# Mutations in a minibinder against an HTH arsR-type protein

The starting design is a 69-residue minibinder that lays its β-sheet against the helices and loops of an HTH arsR-type domain-containing protein from Eubacteriales. All structures and binding outcomes here are computed predictions, and none comes from an experiment.

Target sequence: MARTIDLEERKQFRVLLNPVRQDIIHLLRRAGRPMTANTVAEKMLLSPSAAQSHLNKLEELGVVELGVYTAPDGRQATYYRLADVEIRLCLGRKDGFQGEREALAAQLVDGTFRGVLHAASQCGEPEQQEDLQFLFGALHLKPEERAELLGLIDGYLRTHSVPEGGVEHWEYVLMAYRADEE

Starting design: MIKITYKEDKEEDFFELIIEKGDRRLLVIGFEEDDEEKFNVTKDGFFWANIRNSPEELAEVILEFLEED

The predicted pose of the binder on its target:
Amino acid sequence: MARTIDLEERKQFRVLLNPVRQDIIHLLRRAGRPMTANTVAEKMLLSPSAAQSHLNKLEELGVVELGVYTAPDGRQATYYRLADVEIRLCLGRKDGFQGEREALAAQLVDGTFRGVLHAASQCGEPEQQEDLQFLFGALHLKPEERAELLGLIDGYLRTHSVPEGGVEHWEYVLMAYRADEE
Amino acid sequence: MIKITYKEDKEEDFFELIIEKGDRRLLVIGFEEDDEEKFNVTKDGFFWANIRNSPEELAEVILEFLEED
């Protein structure tokens, strides 16, 4: 089960707002397997020292975790992977970090949306049209129905957040708000 | 009417600038890291730019925002 990290300190926002570190997070998520700092450097077109520095900062926050792998010949290498965590933005919280939460949320939404548009632009065959989803609309729910729906979504997402072989990799952002008539 | 809200943490080399103009809003999160100045810009709730080592580019973004109707 994923643990939760609440974003409530300036250091967390400073680390996560960095676009290179966001790209590293995406790289690790898409790969679905551990990577050395050198592999990250190669894929990101960074110097090894820059990649190491970014990974250290992500590890310090608990977003990335490291492990030691011993190769069959006895050599050891440090590998990095995404920690199994849920990061909470708490967009409605009144604590002086509202701007930072807004900025990070906007960046995350932009990244996923551009990914959807890119997927749409790559569709050449009918089956490739199933490689993206874009849903919009309104829901009319009793409070217990809303709780049931959100619970099902949360439960499904938490149990399918760990990479496996033979499964599809999907990126998502889910946004909804209560929009009662004034 | 233009409303400007500015907050900073000098020990962390961090600032937040909010410029509101009518219903419009520009949000800048600025900080220094690894000898680089970084500015994250959100415009009207949408990601706009990540500016690196260019207060000039940030100034241009702010001026354009102030000149828009």

Binder F14, L27, I29 and F47 rest along the target stretch from G99 to D110, while binder F31 meets target R14. Salt bridges join binder D9, R25, E33 and D34 to target R10, E102, R21 and K57, respectively. Each round mutates the binder and compares the variant with the parent, the best design up to that point.

## Round 1: D13N/R25K

D13, on strand 2, only grazes target R14, and R25, on strand 3, forms a salt bridge with target E102. The modelled interface is essentially unchanged, and the parent stays. N13 remains peripheral and K25 keeps the salt bridge, suggesting that either positive side chain serves here.

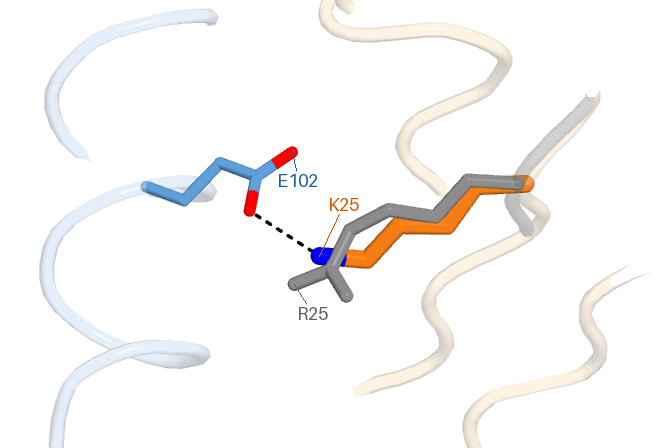
R25K beside target E102, with the old side chain in gray, the new one in orange and target residues in blue. Here and below, any dashes link polar atoms that lie close in one sampled model; a bond that most other predictions lack is treated as absent in the text.

## Round 2: F47H

F47, on strand 5, lies against target A106, Q107 and D110. With histidine in its place, the modelled interface deteriorates sharply, and the mutation is dropped. No reliable binding arrangement emerges. A smaller, more polar ring probably covers this helical surface less well.

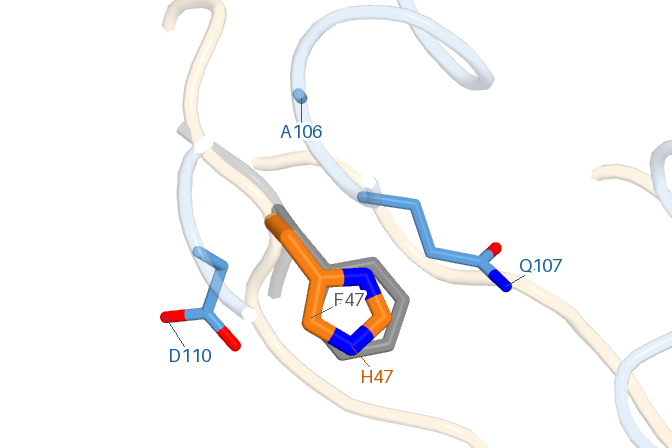
F47H with target A106, Q107 and D110.

## Round 3: I29K

I29, on strand 3, sits against target E100. Lysine is expected to reduce affinity greatly and is rejected. The variant cannot be placed on the target with confidence. Despite the glutamate's negative charge, the position seems to need nonpolar contact, perhaps because a lysine there would be partly shielded from water.

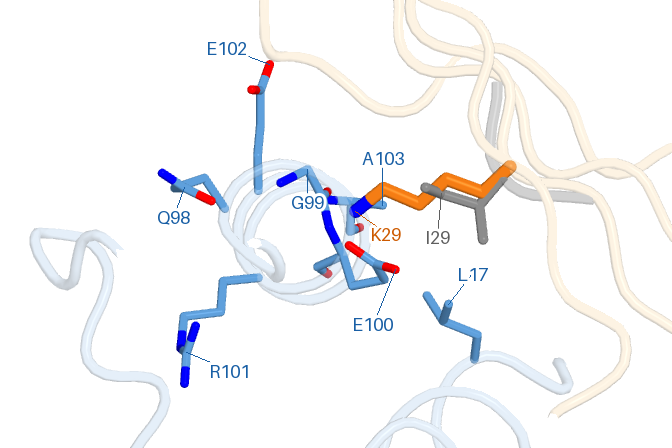
I29K laid onto the parent's pose, near target L17 and Q98 to A103.

## Round 4: F14K/E16Y

On strand 2, F14 contacts target R10 and E100, and E16 lies close to the like-charged E100. The modelled interface deteriorates, so neither mutation is kept. The binder's position becomes uncertain. Lysine may be repelled by target R10, or tyrosine may fit poorly, but the two effects cannot be separated.

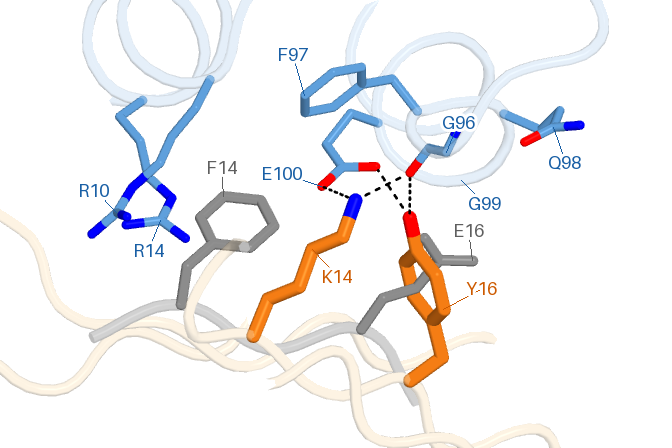
F14K/E16Y with target R10, R14 and G96 to E100.

## Round 5: R25W/L27V

R25 pairs with target E102, and its strand 3 neighbour L27 covers target G99, E102 and A103. A large reduction in affinity is expected, and the parent is retained. The prediction settles on no dependable complex. Tryptophan cannot form the salt bridge and valine has less reach than leucine, so either could be responsible.

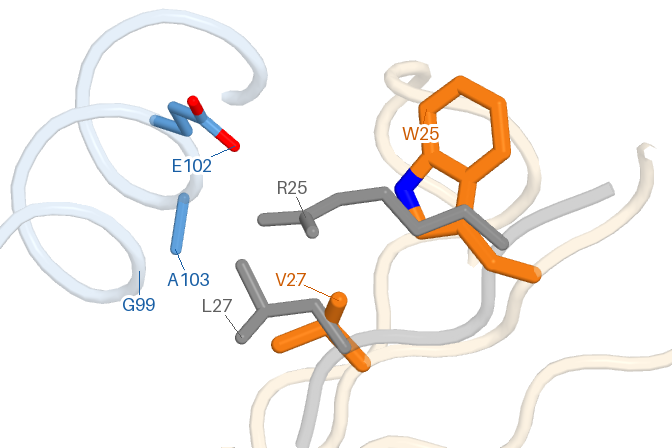
R25W/L27V with target G99, E102 and A103.

## Round 6: I29K/G45S

I29 rests against target E100, while G45, in a loop, just brushes target E102 and A106. The modelled interface deteriorates severely, and the pair is discarded. Placement is again unreliable. I29K did much the same alone, so little can be learned about the serine.

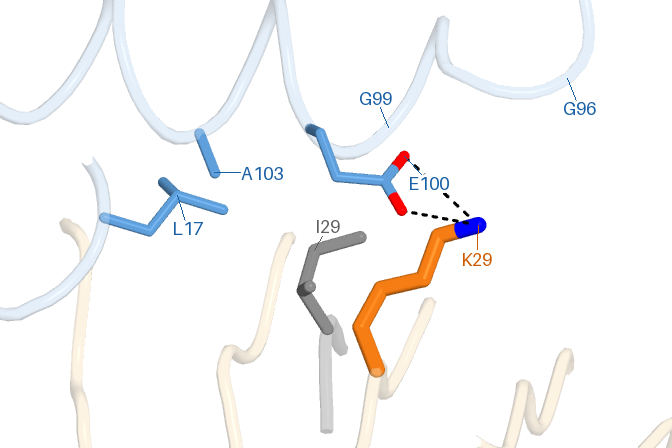
I29K in the double mutant, with target L17, G96, G99, E100 and A103.

## Round 7: G45K

This mutation puts a long, positive side chain on the loop glycine that skims target E102 and A106. It is expected to reduce affinity substantially and is not adopted. With no trustworthy pose, the contacts offer no explanation. The loop may need a backbone shape that glycine adopts easily, or it may lack room.

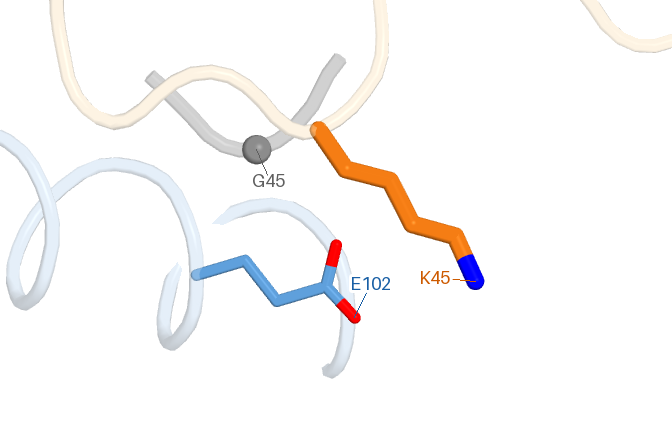
G45K near target E102.

## Round 8: F14Q

F14 lies across target R10 and E100. Glutamine leaves predicted affinity about level, and the parent keeps its phenylalanine. Q14 contacts target R10 and R14 and hydrogen-bonds to target R14 and E100. These polar contacts plausibly make up for the ring, which appears dispensable among such charged neighbours.

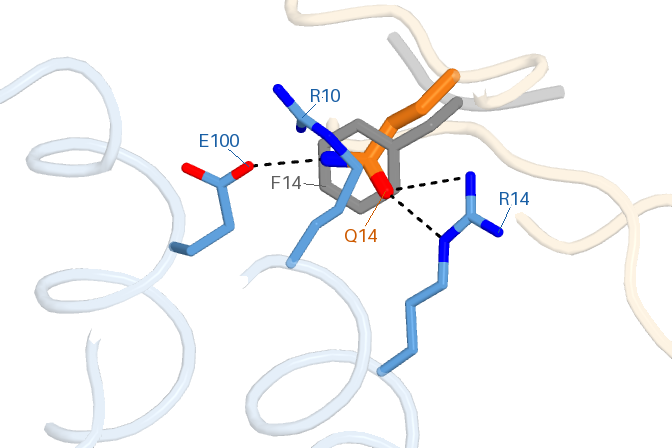
F14Q with target R10, R14 and E100.

## Round 9: I29L

The isoleucine against target E100 is exchanged for its isomer. The modelled interface improves, and the variant becomes the parent. L29 reaches target G99 and A103 as well as E100, although binder L27 gives up its contact with A103. Leucine branches farther from the backbone, which probably suits the shallow surface left by glycine and alanine while keeping the contact nonpolar.

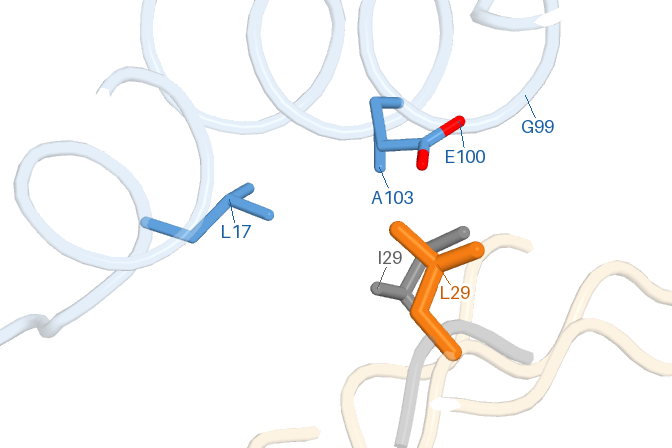
I29L with target L17, G99, E100 and A103.

## Round 10: F47E

Glutamate replaces the ring that covers target A106, Q107 and D110. This is expected to reduce affinity, and F47 stays. E47 finds no stable contact and the binder shifts. Binder D9 trades its salt bridge with target R10 for one with R14, binder E12 loses its hold on both arginines, and binder K7 moves against the like-charged R10. As with histidine, lost hydrophobic cover is a likely cause, perhaps compounded here by repulsion from target D110.

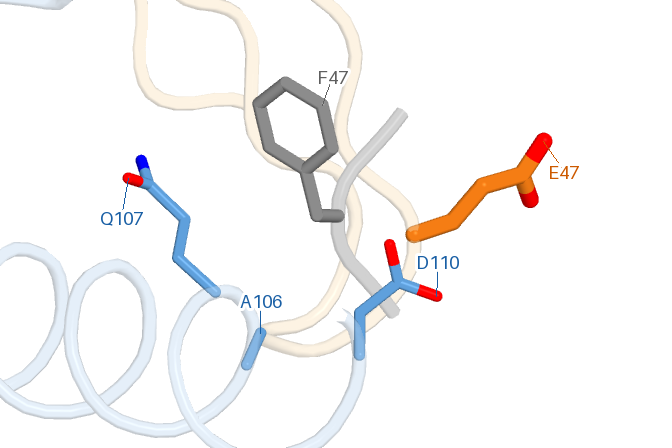
F47E with target A106, Q107 and D110.

## Round 11: L29Q

L29 spans target G99, E100 and A103. The modelled interface deteriorates drastically with glutamine, so leucine is retained. No credible complex is predicted. Since a neutral amide fares poorly, as lysine did, polarity at this position is a likelier problem than charge alone.

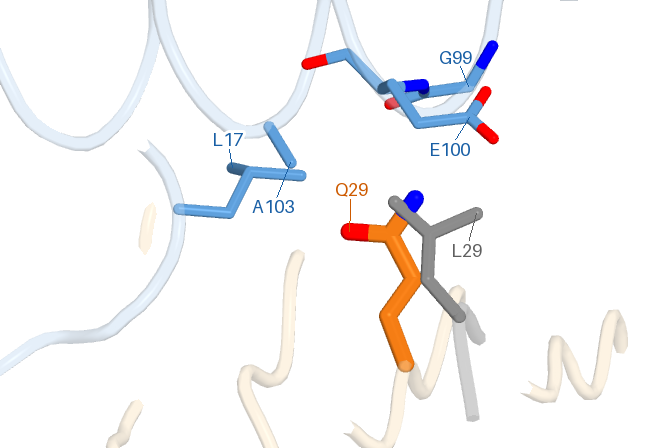
L29Q with target L17, G99, E100 and A103.

## Round 12: F31Q

F31, on strand 3, leans on target R14. Lower affinity is expected from glutamine, which is set aside. Q31 still touches the arginine, and binder E32 gains a backbone hydrogen bond with it, but binder E33 loses its hydrogen bond to target N18. An aromatic face may be a better partner for arginine's long, flat-ended side chain.

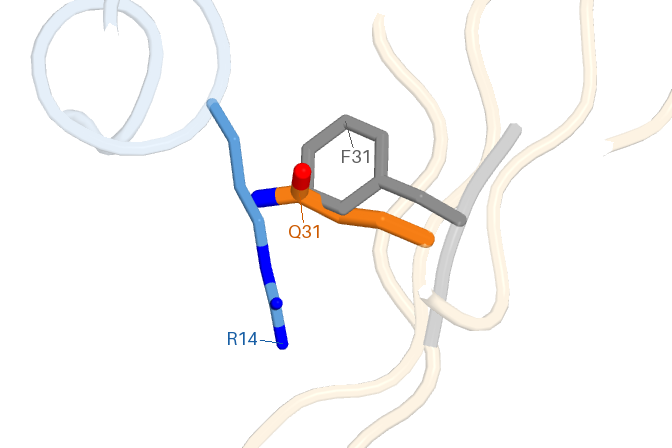
F31Q beside target R14.

## Round 13: N40L/F46M

N40, on strand 4, hydrogen-bonds to target Q107, and F46, on strand 5, makes only glancing contact with target A106. The modelled interface deteriorates markedly, and the parent stands. The binder's placement is unresolved. Leucine's side chain cannot hydrogen-bond, but losing the ring at 46 could also matter, possibly through the binder's own fold.

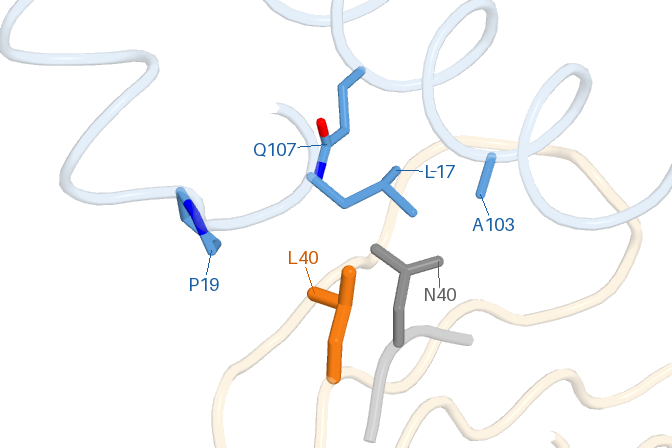
N40L in the double mutant, with target L17, P19, A103 and Q107.

## Round 14: K38W

K38, on strand 4, scarcely reaches target N18. Tryptophan is expected to enhance affinity greatly, and it is carried into the new parent. W38 rests on target P19, binder F31 gains contact with target L17, and binder E32 forms a backbone hydrogen bond with target R14. Aromatic rings pair well with proline, and the broad indole probably covers nonpolar surface that lysine left unused.

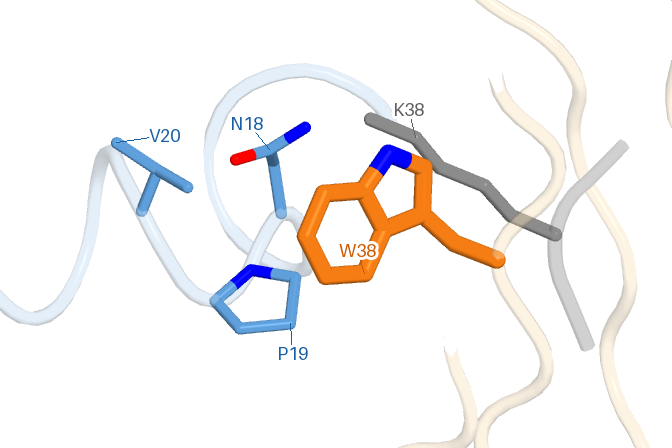
K38W with target N18, P19 and V20.

## Round 15: L27M

In this parent, L27 touches target G99 and E102. Methionine makes no appreciable difference to the modelled interface and is not taken forward. M27 contacts target G99 and A103 instead, and binder K7 loses a hydrogen bond to the backbone of target G96. The site seems to accept either nonpolar shape.

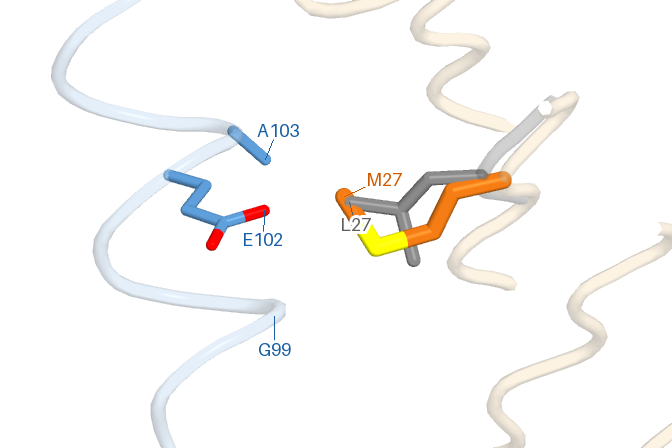
L27M with target G99, E102 and A103.

## Round 16: R25N/F46H

R25 supplies the salt bridge to target E102, and F46 sits at the fringe of target A106. Together the mutations are expected to reduce affinity steeply, and both are dropped. No binding mode is predicted with confidence. Each position has now changed in two unfavorable pairs, which hints that the charge at 25 or the phenylalanine at 46 matters without isolating either.

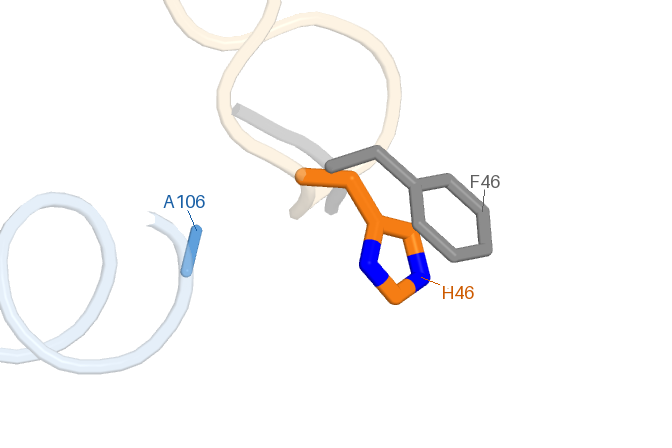
F46H in the double mutant, laid onto the parent's pose near target A106.

## Round 17: N40H

N40 is hydrogen-bonded to target Q107. With histidine, the modelled interface deteriorates, and asparagine remains. H40 preserves the hydrogen bond and also lies against target L17 and A103, so the contacts do not explain the result. The bulkier ring may be a tight fit.

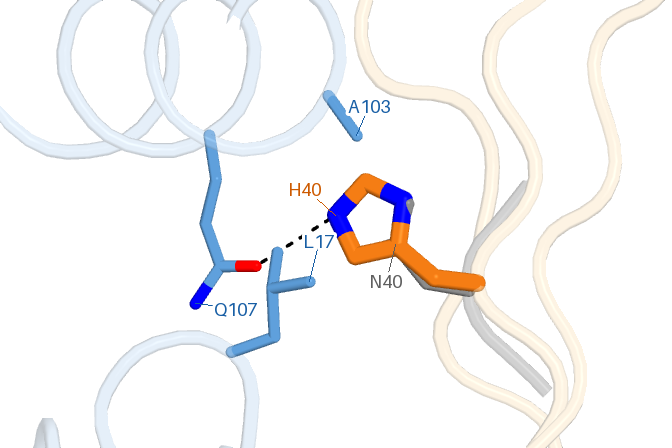
N40H with target L17, A103 and Q107.

## Round 18: T42L/N50D

T42, on strand 4, lightly touches target E102, A103 and A106, while N50, on strand 5, rests against target P19. The modelled interface improves, and both mutations are kept. L42 makes firm contact with the residues that threonine grazed. D50 stays against P19 and hydrogen-bonds to target Q107, while binder N40 loses its own bond to that glutamine.

Elsewhere, binder E12 gains a salt bridge with target R10, W38 reaches target R14, and L27 and L29 lose contact with target E102 and A103, respectively. Leucine plausibly fills the space over the alanines, and aspartate is a good hydrogen-bond acceptor, but neither can be credited alone.

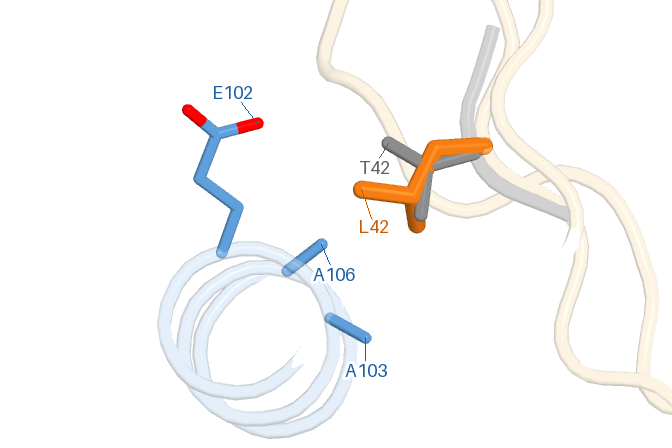
T42L in the double mutant, with target E102, A103 and A106.

## The final design

The best design carries I29L/K38W/T42L/N50D. Its interface is predicted with confidence, and it is expected to bind much more strongly than the starting design.

Final sequence: MIKITYKEDKEEDFFELIIEKGDRRLLVLGFEEDDEEWFNVLKDGFFWADIRNSPEELAEVILEFLEED

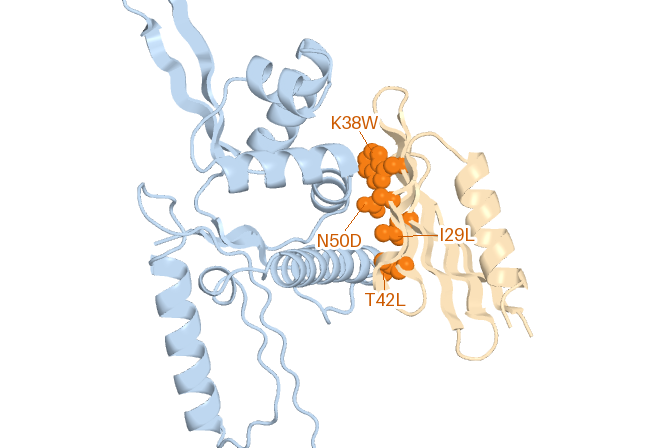
The final complex, with the target in pale blue, the binder in pale orange and side chains that differ from the start as orange spheres.

## What the target asks of a binder

The predictions favor nonpolar cover along the target helix from G99 to D110, with leucine at binder position 29 and phenylalanine at 47. Leucine or methionine serves at 27, and leucine at 42 is favored together with aspartate at 50. Against target R14 to P19 they favor aromatics: phenylalanine at 31 and especially tryptophan at 38, which in the final model contacts R14, L17, N18 and P19 and hydrogen-bonds to the L17 backbone.

Polar residues complete the modelled interface. Binder D9 and E12 pair with target R10, E33 with R21, and D34 with K57, while arginine or lysine at 25 meets target E102. Position 14 accepts phenylalanine or glutamine, and asparagine is preferred to histidine at 40.

The predictions argue against polar or charged side chains at 29 and 47, glutamine at 31 and lysine in place of G45. Removing the positive charge at 25 or replacing F46 warrants caution, although the evidence comes only from paired mutations.